The target was serine/threonine-protein kinase 19 from Polyneoptera.

Target sequence: MSKRPSNSNFYGQSKKFRSSASSASSVQVTANERKVDDSYFSNTPSDTEAALLYLKSKFPIEKFEGRLPPVLLVHQIYSVIKCKTLVDRDVNSLQAKGVVRLFKLGGEETALVVVYSDELVNHIIQHCPTKPVINRFLKELIPKVQDVSIDKTLLQELGFTQQEMSDLVRAGLLTLRSTASFWFSFPNAGEFMRTYLKGRKSVLRTIRKCKFSEILQFELEQRKLEKSAKLGMLYHIHDMIGAELVKCIETTSGTLLRLTKK

Starting nanobody, numbered sequentially along the chain: QVQLVESGGGLVQAGGSLRLSCAASGRISSISPMGWFRQAPGKEREFVAVVLGGGGVTDYAHSVKGRFTISRDNAKNTVYLQMNSLKPEDTAVYYCAVRNIPRGSESKNYWGQGTQVTVSS

Nothing was tested at the bench; all structures and effects on binding were computed predictions.

The first step, Asn109→Trp in the binder's CDR3, came out behind the starting design in the prediction. Asn109 had rested against target Phe41, and the tryptophan variant could not be placed reliably on the target. The indole may have been too large for the site.

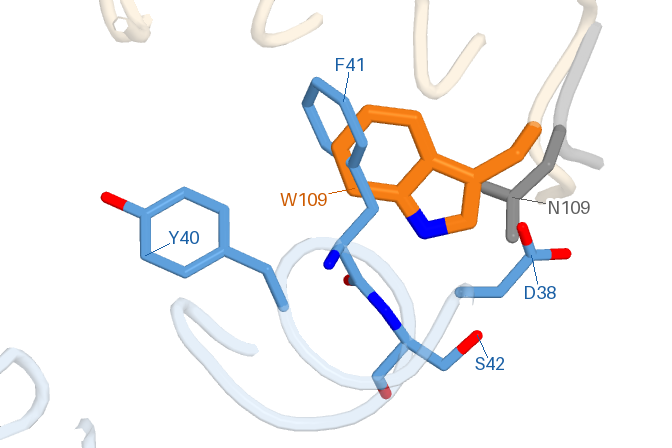
Asn109→Trp near target Asp38 and Phe41, with the old side chain gray, the new one orange and target residues blue. Throughout, dashed lines are the polar contacts of just the one model drawn; the discussion ignores those that don't recur across predictions.

Arg103→Leu, also in CDR3, lowered predicted affinity. The arginine had lain against target Ser79 and hydrogen-bonded to its backbone. A leucine side chain cannot donate such a bond, which may explain why no dependable binding mode emerged.

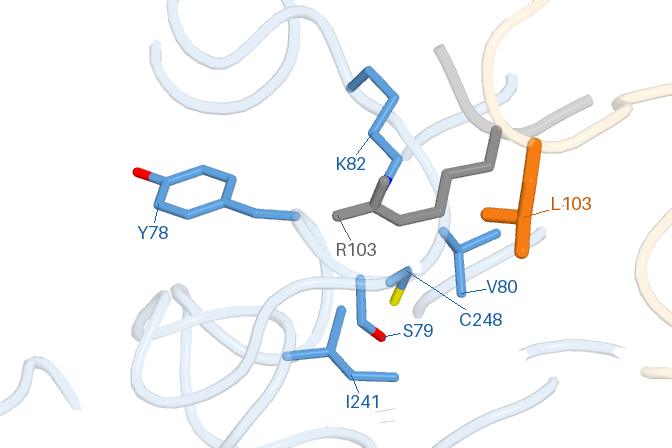
Arg103→Leu beside target Tyr78, Ser79, Val80 and Lys82.

With Val50→Tyr in CDR2, predicted affinity was higher, and the variant became the current lead. Valine had made no lasting contact, whereas the longer aromatic side chain reached Thr44 and Pro45 in a target loop. The binder shifted, bringing its framework Phe47 against target Asn43, while its Pro33 left target Ala50 and its Gly53 lost a backbone hydrogen bond to target Ser57. The added loop packing apparently outweighed those losses.

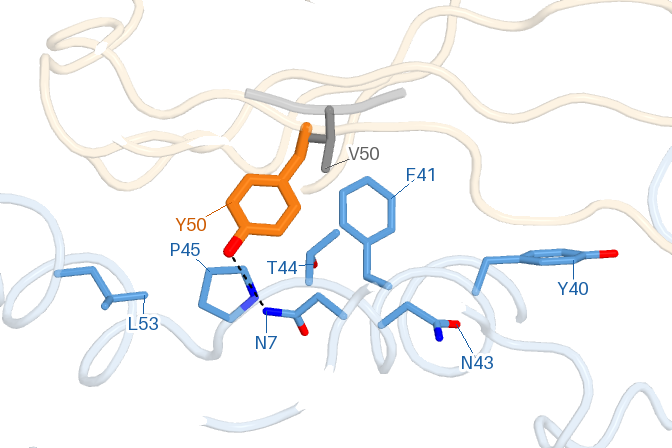
Val50→Tyr with target Asn43, Thr44 and Pro45.

Leu52→Phe, nearby in CDR2, fell far behind the current lead in the prediction. Leucine had fitted against Ala50 and Leu53 on a target helix, and the variant had no reliable placement. A larger, rigid ring probably sat poorly on that surface.

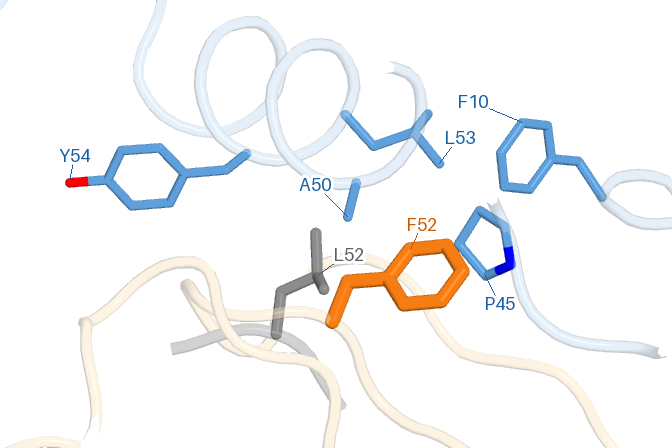
Leu52→Phe near target Ala50, Leu53 and Tyr54.

Ser105→Asp in CDR3 left predicted affinity about the same and was not retained. Serine had no consistent partner, and aspartate only grazed target Lys82, forming no salt bridge despite the opposite charges. A shift brought binder Pro33 onto target Pro45, without evident benefit.

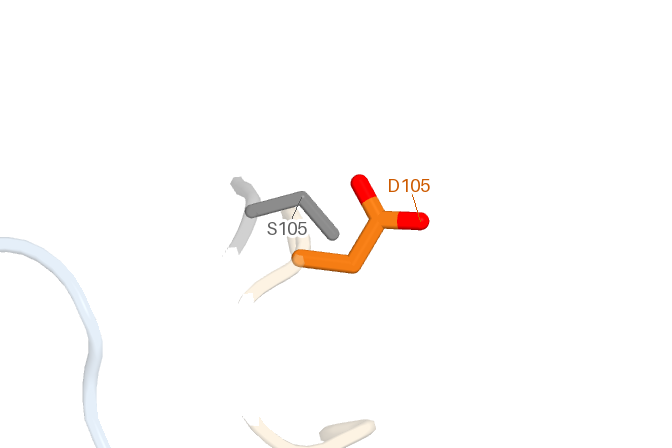
Ser105→Asp, with no target residue close enough to be drawn.

Asn109→Lys came out level with the current lead in the prediction and was set aside. Asparagine by now hydrogen-bonded to target Asp38 as well as touching Phe41. Lysine kept the ring contact and formed salt bridges with target Asp37 and Asp38, but binder Arg103 lost its hydrogen bond to the target's Ser79 backbone. That loss, or the cost of stripping water from charged groups, may have cancelled the gain.

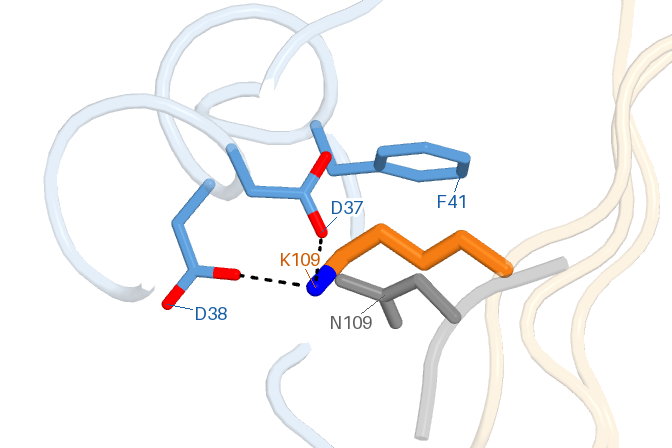
Asn109→Lys with target Asp37, Asp38 and Phe41.

Predicted affinity was essentially unchanged by Asn109→Ser, so asparagine stayed. In a shifted pose, serine still met target Phe41 but lacked the hydrogen bond to Asp38, suggesting that this bond contributed little.

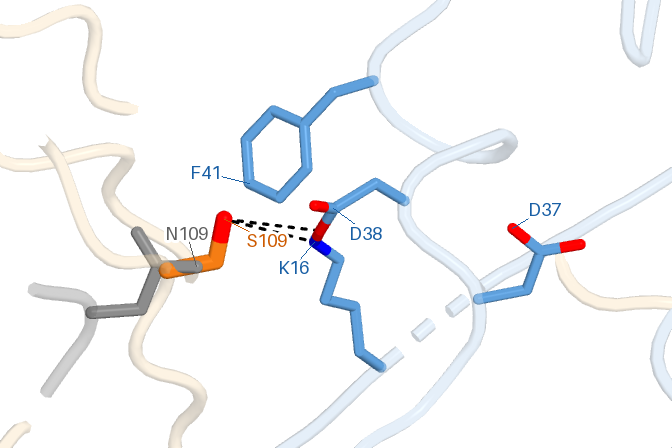
Asn109→Ser near target Asp37, Asp38 and Phe41.

The CDR3 mutation Arg99→Tyr made predicted affinity much lower. Arginine had formed a salt bridge with target Asp47, and no trustworthy arrangement was found for the variant. A neutral, rigid phenol presumably could replace neither the charge nor the flexible reach of arginine.

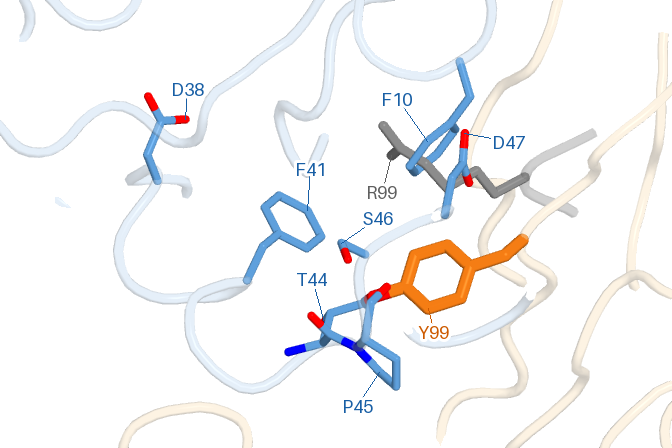
Arg99→Tyr among target Phe41, Thr44, Pro45 and Asp47.

Gly104→Ser in CDR3 came out far ahead in the prediction and joined Tyr50 in the current lead. Like glycine, serine merely brushed target Lys82, and the new contacts arose elsewhere as the binder moved. Its Ile31 and Ile101 both reached target Ile81, and its Arg103 gained a hydrogen bond to the backbone of target Tyr78. Serine permits fewer backbone conformations than glycine and may have favored a loop shape that presented the neighboring residues better.

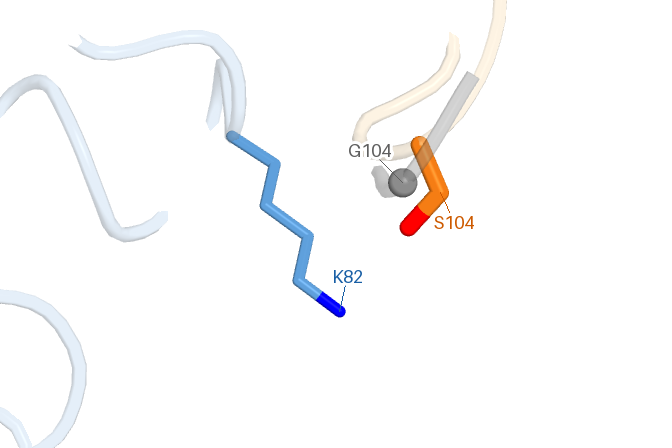
Gly104→Ser beside target Lys82.

Predicted affinity dropped with Tyr110→Trp, at the end of CDR3. Neither ring engaged the target consistently, but the pose changed and binder Arg103 lost its bond to the target's Tyr78 backbone. Arg103 also escaped the nearby positive charge of target Lys82, a relief that seemingly did not compensate.

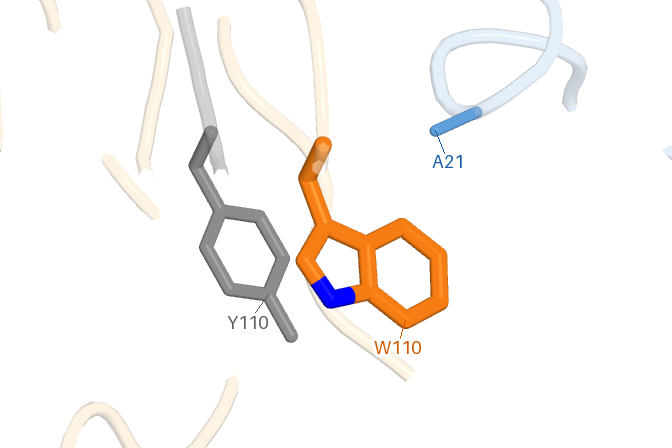
Tyr110→Trp with target Ala21.

Met34→Tyr in CDR1 made no appreciable difference to predicted affinity and was not carried forward. Although the binder shifted, neither side chain held a contact with the target.

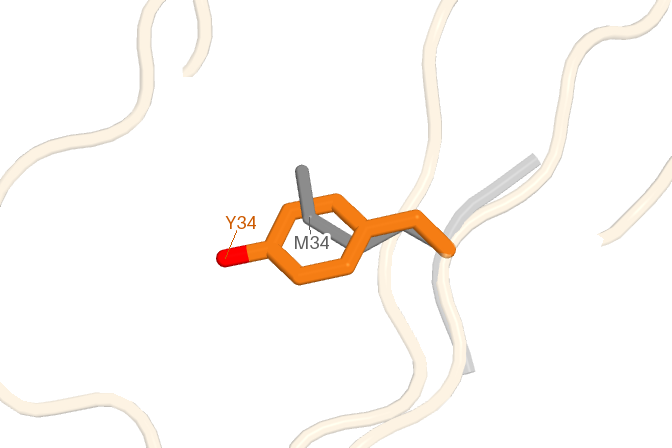
Met34→Tyr, with the old binder laid onto the new pose and no target residue near enough to be drawn.

Asn109→Thr roughly tied with the current lead in the prediction, and asparagine again remained. Threonine preserved the contact with target Phe41 but not the hydrogen bond to Asp38, and binder Trp111 slipped off Phe41 as the pose adjusted. Position 109 had thus tolerated lysine, serine and threonine, pointing to ring bulk as tryptophan's likely problem.

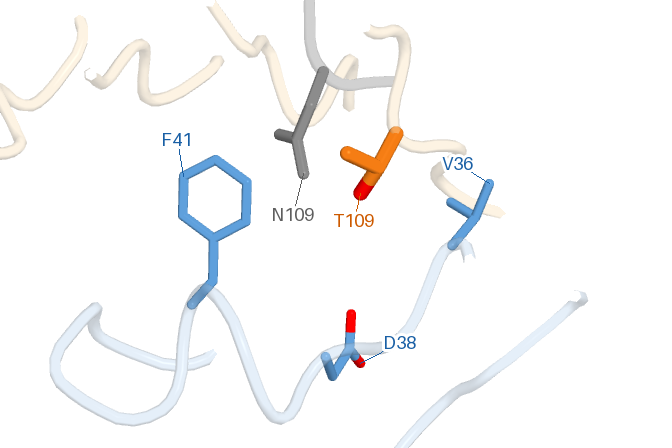
Asn109→Thr near target Val36, Asp38 and Phe41.

Arg103→Asp put the design far behind in the prediction. Arginine had hydrogen-bonded to the backbone of target Tyr78 and Ser79 and lain along Ser79, Val80 and Lys82. Aspartate kept only the packing and the backbone-to-backbone bond with Lys82. Although the mutation removed a like-charge pairing, the result, together with that for leucine, suggested that arginine's length and hydrogen-bond donors mattered more.

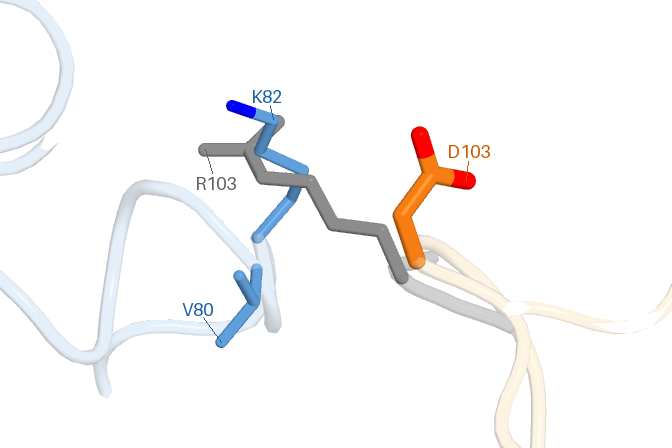
Arg103→Asp with target Val80 and Lys82, the old binder laid onto the new pose.

Gly35→Thr in CDR1 raised predicted affinity and was kept. Glycine had no stable contact, and threonine only skimmed target Phe41 and Thr44. As the binder resettled, its Ile31 gained target Ala50, its Pro33 met target Thr44, and its Leu52 exchanged target Leu53 for Tyr54, while its Ile101 left target Ile81. The benefit plausibly came from this repacking, though no single contact clearly explained it.

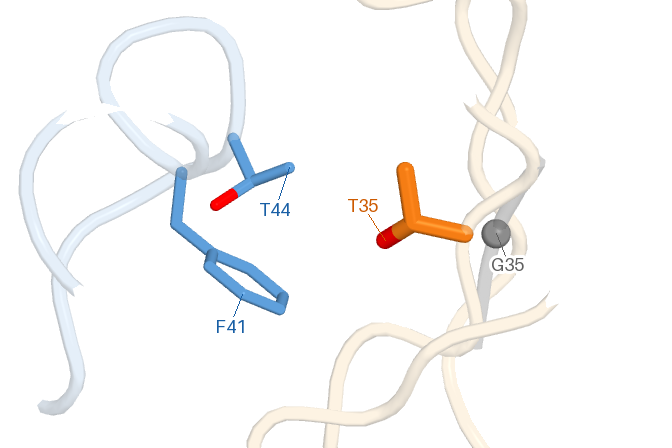
Gly35→Thr near target Phe41 and Thr44, the old binder laid onto the new pose.

The best design carried Gly35→Thr + Val50→Tyr + Gly104→Ser. It came out far ahead of the starting nanobody in the prediction, with a confidently modelled interface.

Final sequence: QVQLVESGGGLVQAGGSLRLSCAASGRISSISPMTWFRQAPGKEREFVAYVLGGGGVTDYAHSVKGRFTISRDNAKNTVYLQMNSLKPEDTAVYYCAVRNIPRSSESKNYWGQGTQVTVSS

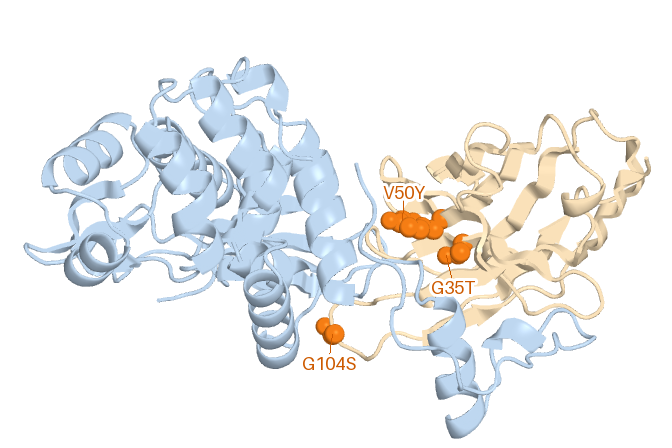
The final complex, with the target pale blue, the binder pale orange and side chains that differ from the start as orange spheres.

The predictions favored a binder anchored by two CDR3 arginines: Arg99 paired with target Asp47, and Arg103 donating hydrogen bonds to the backbone of target Tyr78 and Ser79. They also favored tyrosine at binder position 50, against target Thr44 and Pro45, and leucine over phenylalanine at 52. In the modelled complex, binder Ile31 covered target Ala50, Ala51, Tyr54, Val80 and Ile81, while framework Phe37 and Trp111 met target Tyr40 and Phe41, though these binder positions were never varied. Small hydroxyl-bearing residues were preferred to glycine at binder positions 35 and 104, apparently for their effect on other contacts. Position 109 accepted several polar side chains, with no advantage from extra salt bridges. The changes to avoid, by these predictions, were replacing either arginine and introducing larger rings at binder positions 52, 109 or 110.